The starting design was a nanobody of 114 residues, modelled against a largely helical site on a Sphingomonas protein containing a lysozyme inhibitor LprI-like N-terminal domain.

Target: MDYRQCLCKVEKRADAEMVSQWRLTLAGLRKEDAENRREKANKPILVAGLLDSQRAWLKYRDAECNMVSSQAAGGTGYGELGAECSITLTRHRTEILRRRVDGLVRYLR

Starting design: QVQLVETGGGLVQPGGSLRLSCTASGFEFDLQRMTWYRQAPGKQRELVAVISPSGSITNYTDSVRGRFTISRDNTKNMVYLQMNSLKPEDTAVYYCNVFSEDSWGQGTQVTVSS

Predicted complex (target, then binder):
């Protein structure tokens, strides 16, 4: 398997891991929002904030990794450095998403 | 469950055009990279195009660059593939998919023949 084929599989796996964690995080925050509604708490809707954050982050990943590709190749489009950029940023994002439903995130931050 | 339904395939003469559509459901569509793949008889499935979640970044395999255009409509949960200047070599079953997934639908047949 050559380097580009391996990199493509790693990028797909990183996205899949982020999507898996996203669904867990979303489910956890939906449960908290439902409890807040049942208790009539005056709190912001957490799922709406999570969605806004994810959309903004996805735009950031695209812009950052396109800039990385452009500097390396002198052109447009997605290259090997762009894929490496995407993998790195996506793995970091997955950890951020995990910590939103982890007890440590709620009181250490 | 992720559900993807491809439509718009058909028989077309060389030099012609087709527009494929993909209707998506069962996931947060606007958060996912979307792809088109194709599989010709006796060949492995190959990536044709990829589009970012917002639609702002696209990429293509070399054999279709300049002829095919991937796009999306996040208000309708739709992905499209505009295929211009079709060649017999483009004959294949075309599949859309979520970039991170390996689940496949029935696809839509595109046949380019005289």
């Amino acid at each position: 398997m050559d380097y580009r084929q391996c990199l493509c599989k790693v990028e797909k796996r990183a996205d899949a891991e982020m999507v898996s964690q996203w669904r867990l995080t979303l489910a956890g925050l939906r449960k908290e929002d439902a409890e807040n509604r049942r208790e009539k708490a005056n709190k912001p809707i957490l799922v709406a904030g999570l969605l806004d954050s994810q959309r903004a982050w996805l735009k950031y990943r695209d812009a950052e990794c396109n800039m990385v590709s452009s500097q390396a190749a002198g052109g447009t489009g997605y290259g090997e450095l762009g894929a490496e950029c995407s993998i790195t940023l996506t793995r970091h994002r997955t950890e951020i998403l995990r910590r939103r439903v982890d007890g440590l995130v709620r009181y250490l931050r | 469950q992720v559900q993807l339904v491809e439509t718009g395939g058909g028989l077309v003469q060389p030099g012609g055009s087709l527009r494929l559509s993909c209707t998506a459901s069962g996931f947060e569509f606007d958060l996912q990279r979307m792809t088109w793949y194709r599989q010709a008889p006796g060949k492995q499935r190959e990536l044709v195009a990829v589009i970012s979640p917002s639609g702002s970044i696209t990429n293509y395999t070399d054999s279709v660059r300049g002829r095919f255009t991937i796009s999306r409509d996040n208000t309708k949960n739709m992905v499209y593939l505009q295929m211009n200047s079709l060649k017999p070599e483009d004959t294949a079953v075309y599949y859309c998919n979520v970039f991170s997934e390996d689940s496949w639908g029935q696809g839509t047949q595109v046949t380019v023949s005289s």

Residues are numbered sequentially along each chain, not by an antibody scheme. In CDR1, Asp30 and Arg33 formed salt bridges, while Leu31 lay against target Trp22 and Leu58. CDR2 sat over target Asp62, and CDR3 covered the stretch from target Glu11 to Arg23. All structures and binding changes were computed, and none was measured in the laboratory. Each variant was made from, and compared with, the best design so far, termed the template.

## Variant 1: Leu31Phe

Leu31 in CDR1 rested against target Trp22, Gln54 and Leu58. Replacing it with phenylalanine was predicted to disfavor complex formation. The ring also reached target Leu51 and Arg55, but binder Ser52 lost its hydrogen bond to Asp62 and Pro53 lost contact with Leu58. The extra bulk may have displaced CDR2.

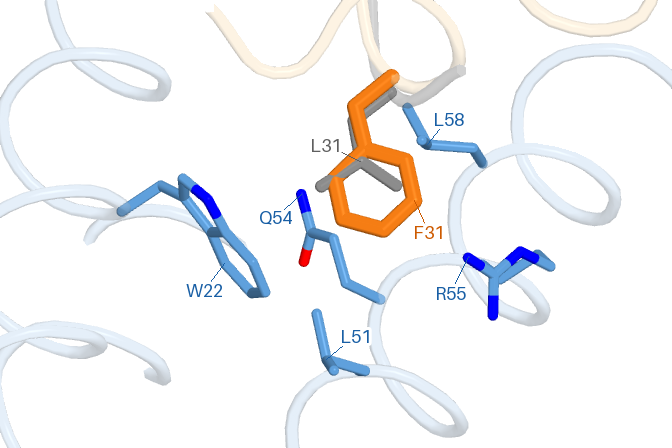
Leu31Phe with target Trp22, Leu51, Gln54, Arg55 and Leu58; in close-ups, the old side chain is gray, the new one orange and target residues blue. Only one of the repeated predictions is pictured each time, with dashes for its possible hydrogen bonds; the text counts only contacts that most of the models share.

## Variant 2: Ser52Asp

Ser52 in CDR2 formed a hydrogen bond with target Asp62. The aspartate variant was predicted to bind far more loosely than the template. Asp52 still touched Asp62, but a hydrogen bond had given way to two adjacent negative charges, which probably repelled each other.

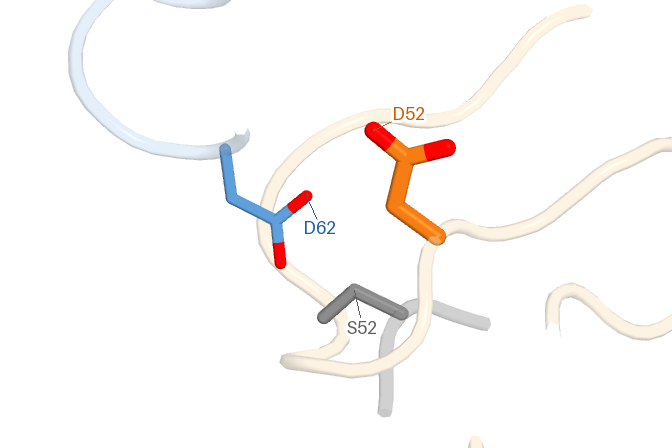
Ser52Asp beside target Asp62.

## Variant 3: Gln32Ala/Ser100Ala

Gln32 in CDR1 grazed target Val19, and Ser100 in CDR3 lay against Asp15 and Ala16. The double mutant was probably a much worse binder. It could not be placed reliably on the target, and the modest original contacts did not explain so large a loss.

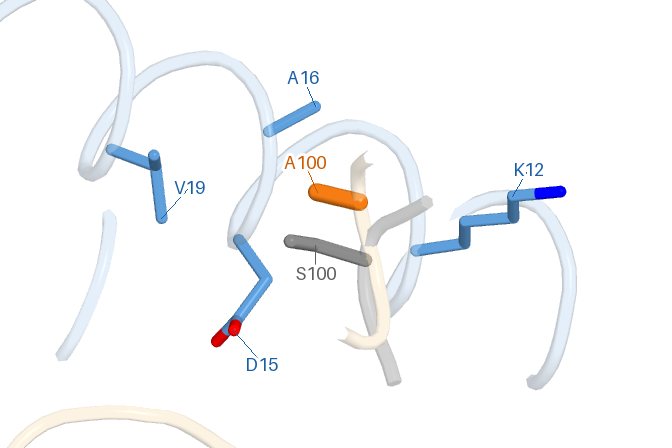
Ser100Ala with target Lys12, Asp15, Ala16 and Val19.

## Variant 4: Arg33Glu

Arg33 in CDR1 formed salt bridges with target Glu11 and Asp15 and a hydrogen bond with Ser86, despite the nearby positive Arg61. With glutamate there, predicted binding dropped sharply. No dependable arrangement emerged, plausibly because the charge reversal turned both attractions into repulsions.

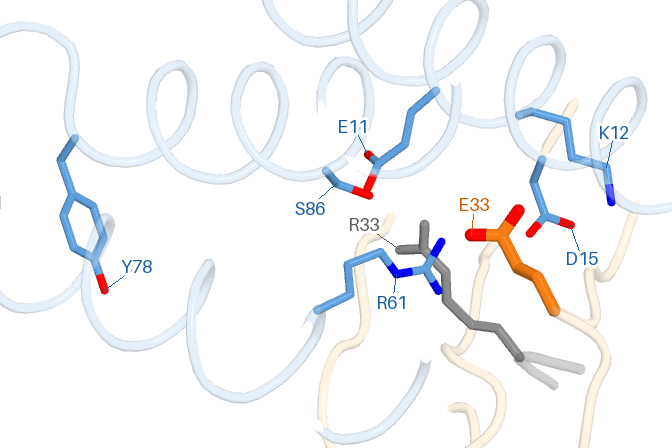
Arg33Glu with target Glu11, Lys12, Asp15, Arg61, Tyr78 and Ser86.

## Variant 5: Ile57Ser

Ile57 in CDR2 leaned on target Asp62. With serine in its place, affinity was expected to increase. Ser57 kept that contact and added a hydrogen bond to target Asn66. Binder Ser56 also gained one to Asp62, although Leu31 lost contact with Gln54. A small hydroxyl side chain probably suited this polar surface better than a branched hydrocarbon. This variant became the template.

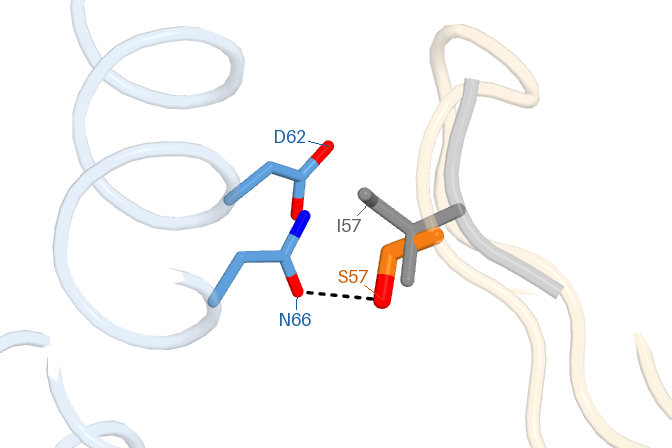
Ile57Ser with target Asp62 and Asn66.

## Variant 6: Arg33Lys/Phe99Tyr

Arg33 bridged target Glu11 and Asp15, and Phe99 in CDR3 lay across Glu11, Lys12 and Asp15. When both mutations were introduced, modelled binding weakened. Lys33 kept the Glu11 salt bridge but lost Asp15 and Ser86, while Tyr99 no longer touched Glu11. A salt bridge from binder Asp102 to Lys12, absent in the template, reappeared. Lysine's single amino group may have been unable to span arginine's several partners, though the mutations were not separated.

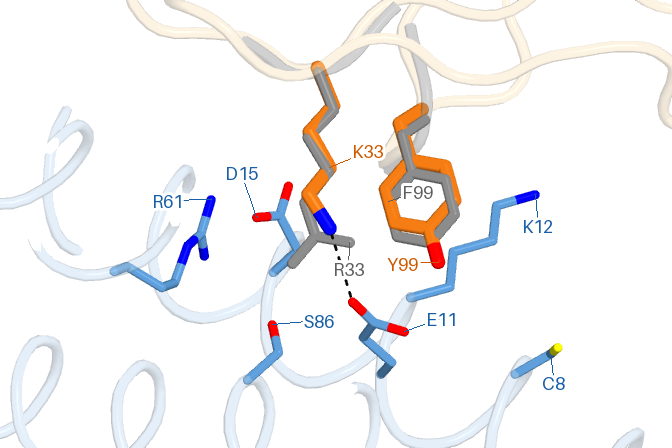
Arg33Lys/Phe99Tyr with target Cys8, Glu11, Lys12, Asp15, Arg61 and Ser86.

## Variant 7: Gln32Phe/Ser54Thr

Gln32 brushed target Val19 and Arg23, and Ser54 in CDR2 made slight contact with Lys59 and Asp62. The pair was predicted to strongly disfavor complex formation. Phe32 settled against Val19, Thr54 met Lys59 and hydrogen-bonded to Asp62, and binder Ser100 bonded to Asp15. However, binder Glu28 lost the template's salt bridge to Arg23, Ser57 its bond to Asn66, and Phe99 its contact with Glu11. Losses in all three loops suggested that the added bulk had shifted the binder.

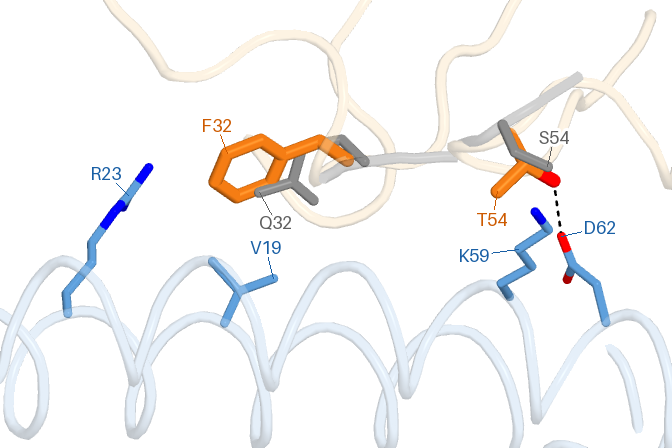
Gln32Phe/Ser54Thr with target Val19, Arg23, Lys59 and Asp62.

## Variant 8: Glu28Arg

Glu28 in CDR1 formed a salt bridge with target Arg23. The arginine variant was expected to bind much less tightly than the template. Arg28 touched target Leu51 but lay near the target's Arg30 and Arg55, so repulsion probably compounded the loss of the bridge.

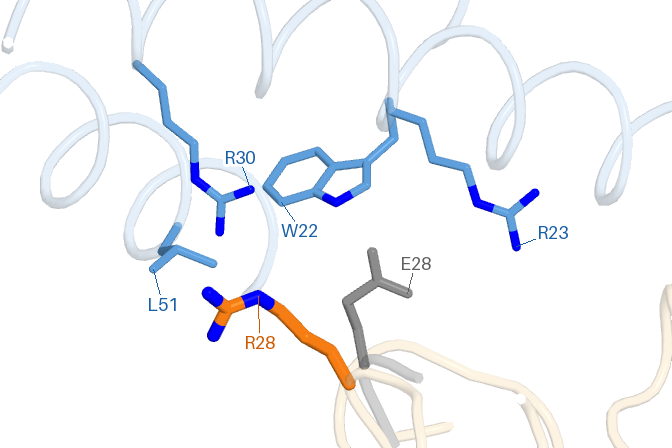
Glu28Arg with target Trp22, Arg23, Arg30 and Leu51.

## Variant 9: Leu31Gly

Leu31 contacted target Trp22 and Leu58 in the template. Glycine there gave a far poorer predicted binder. Its position on the target was uncertain, and removing the side chain presumably left the hydrophobic patch uncovered. Together with the phenylalanine result, this suggested a preference for leucine's intermediate size.

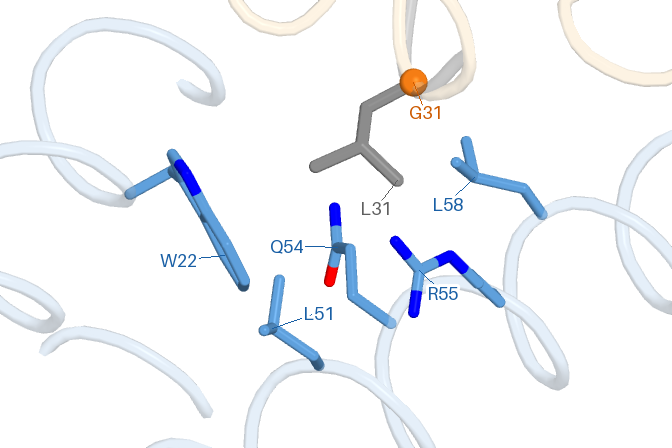
Leu31Gly laid onto the template's pose, with target Trp22, Leu51, Gln54, Arg55 and Leu58.

## Variant 10: Glu101Phe

Glu101 in CDR3 had only marginal contact with target Arg23 in the template. Given phenylalanine at this position, computed binding fell. The ring merely skimmed Val19 and Arg23, while binder Glu28 exchanged its Arg23 salt bridge for a hydrogen bond to Trp22. The mutation may have cost favorable charge near Arg23 while burying little surface.

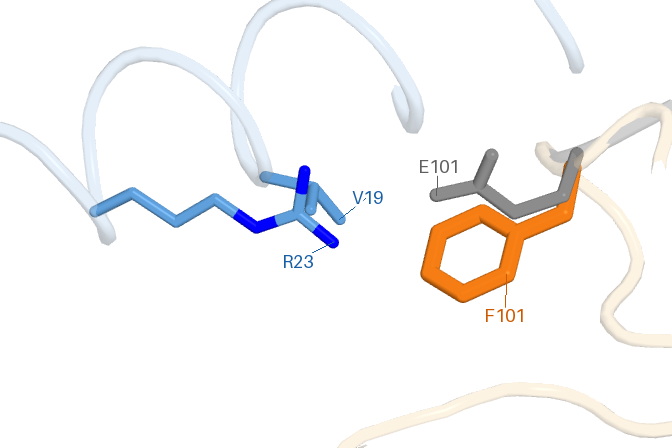
Glu101Phe with target Val19 and Arg23.

## Variant 11: Ser56Thr/Phe99Tyr

Ser56 in CDR2 hydrogen-bonded to target Asp62, and Phe99 covered Glu11, Lys12 and Asp15. With both mutations, affinity was expected to stay about the same. Thr56 preserved the bond, while Tyr99 traded Asp15 for target Cys8 and hydrogen-bonded to Glu11. The apparent tolerance of tyrosine pointed to Arg33Lys as the likelier cost in variant 6, without proving it. The template was retained.

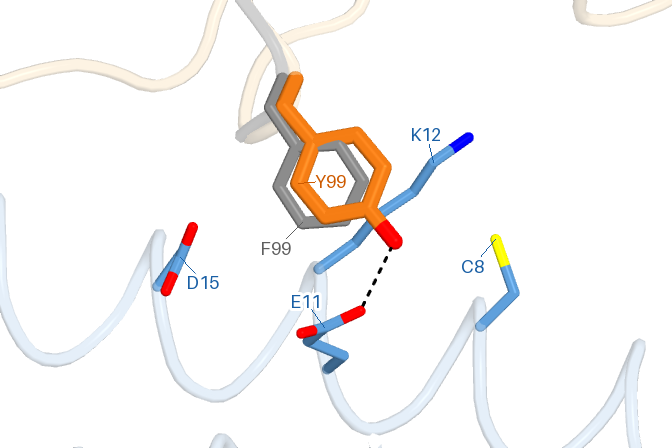
Phe99Tyr with target Cys8, Glu11, Lys12 and Asp15.

## Variant 12: Ser52Met/Ser100Asp

Ser52 bonded to target Asp62, and Ser100 rested on Asp15 and Ala16. Introducing both mutations greatly weakened predicted binding. No reliable complex was obtained. Methionine lacked the hydroxyl that engaged Asp62, and Asp100 would have brought negative charge toward Asp15, so either could have been responsible.

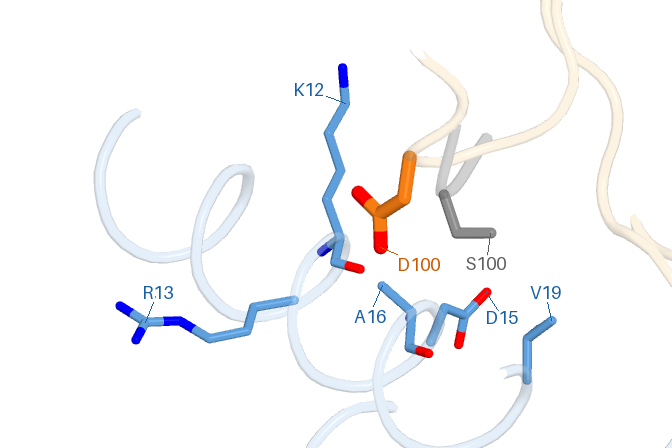
Ser100Asp laid onto the template's pose, with target Lys12, Arg13, Asp15, Ala16 and Val19.

## Variant 13: Ser56Gly/Ser100His

Ser56 engaged target Asp62 through a hydrogen bond, and Ser100 touched Asp15 and Ala16. The combination was predicted to favor complex formation. Gly56 bonded to target Asn66 through its backbone, His100 extended its coverage to Lys12 and Val19, and binder Ser54 came to rest against Lys59. Glycine may have let CDR2 settle while histidine covered more of the helix, but their contributions were not separated. Both were carried into the new template.

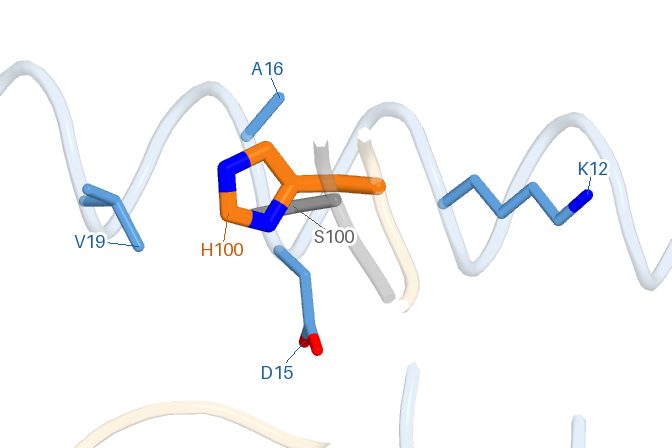
Ser100His with target Lys12, Asp15, Ala16 and Val19.

## Variant 14: Asp30Leu

Asp30 in CDR1 formed a salt bridge with target Arg55. The leucine variant was predicted to bind more loosely than the template. Leu30 only grazed Arg55 and Leu58, and binder Ser54 lost its contact with Lys59. Such slight packing apparently could not replace the charge pair.

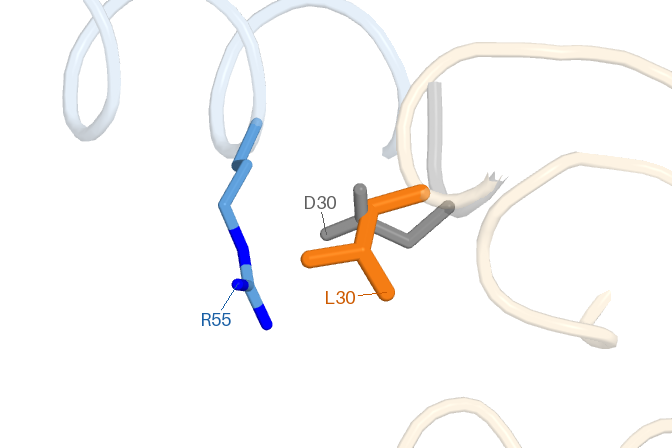
Asp30Leu beside target Arg55.

## Variant 15: Asp30Arg/Ser57Asp

Asp30 paired with target Arg55, while Ser57 touched Asp62 and hydrogen-bonded to Asn66. This variant was probably a far weaker binder. Its placement was unresolved. Either mutation could have introduced repulsion, with binder Arg30 facing target Arg55 and binder Asp57 facing target Asp62.

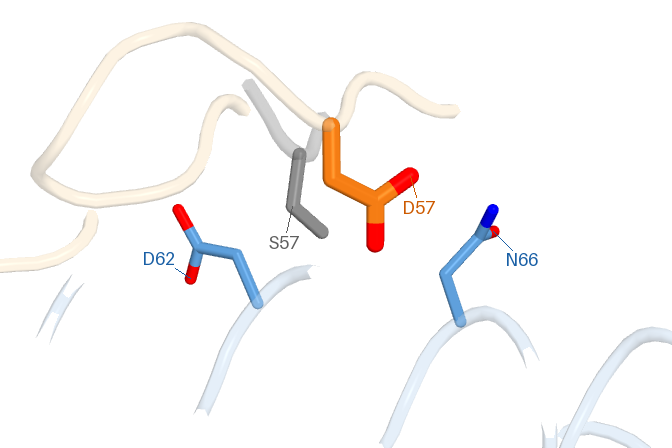
Ser57Asp with target Asp62 and Asn66.

## Variant 16: Ser57Tyr

Ser57 lay against target Asp62 and bonded to Asn66. With tyrosine there, modelled binding declined. Tyr57 made only glancing contact with both residues, and the hydrogen bond was lost. As with the original isoleucine, a larger side chain seemed to suit this site less well than serine.

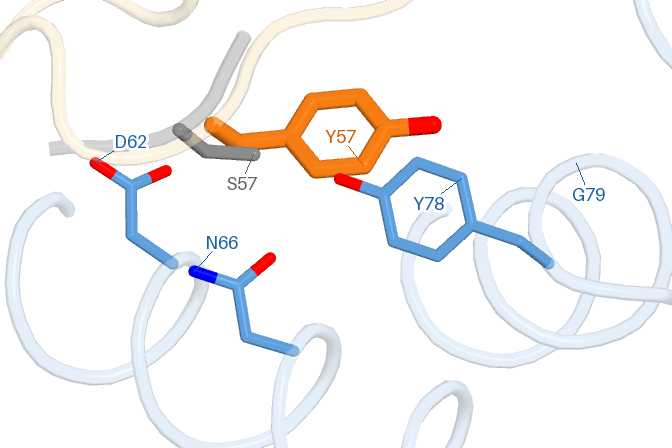
Ser57Tyr with target Asp62, Asn66, Tyr78 and Gly79.

## Final design and target preferences

The best design was variant 13, which carried Ser56Gly/Ile57Ser/Ser100His. Its interface was modelled with confidence, and it was predicted to bind better than the starting design.

Final design: QVQLVETGGGLVQPGGSLRLSCTASGFEFDLQRMTWYRQAPGKQRELVAVISPSGGSTNYTDSVRGRFTISRDNTKNMVYLQMNSLKPEDTAVYYCNVFHEDSWGQGTQVTVSS

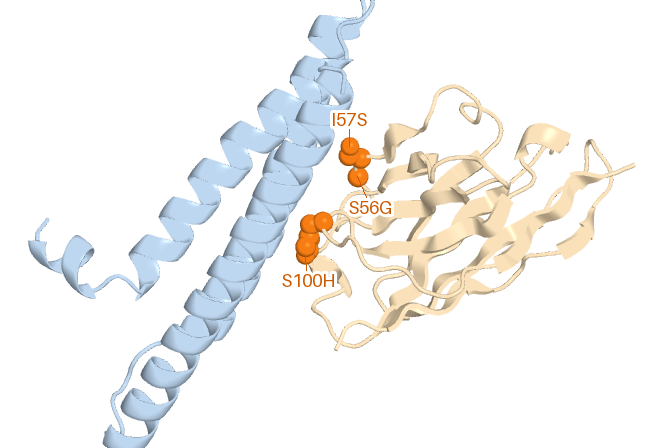
The whole final complex, with the target pale blue, the binder pale orange and side chains that differ from the start as orange spheres.

In CDR1, the predictions favored matched charges: acidic residues at binder positions 28 and 30, facing target Arg23 and Arg55, and arginine at 33, reaching Glu11, Asp15 and Ser86. Position 31 was best served by leucine against target Trp22 and Leu58.

In CDR2, they favored small, uncharged residues, with serines at 52 and 57 hydrogen-bonding to target Asp62 and Asn66. In CDR3, an aromatic ring at 99 covered target Glu11 and Lys12, and glutamate outperformed phenylalanine at 101. Histidine at 100 and glycine at 56 were supported only as a pair.

The predictions argued against reversing the CDR1 charges, placing acidic residues beside target Asp62 or Asp15, removing the side chain at 31, and adding bulk at 31 or 57. Extra local contacts did not suffice when established ones were lost elsewhere.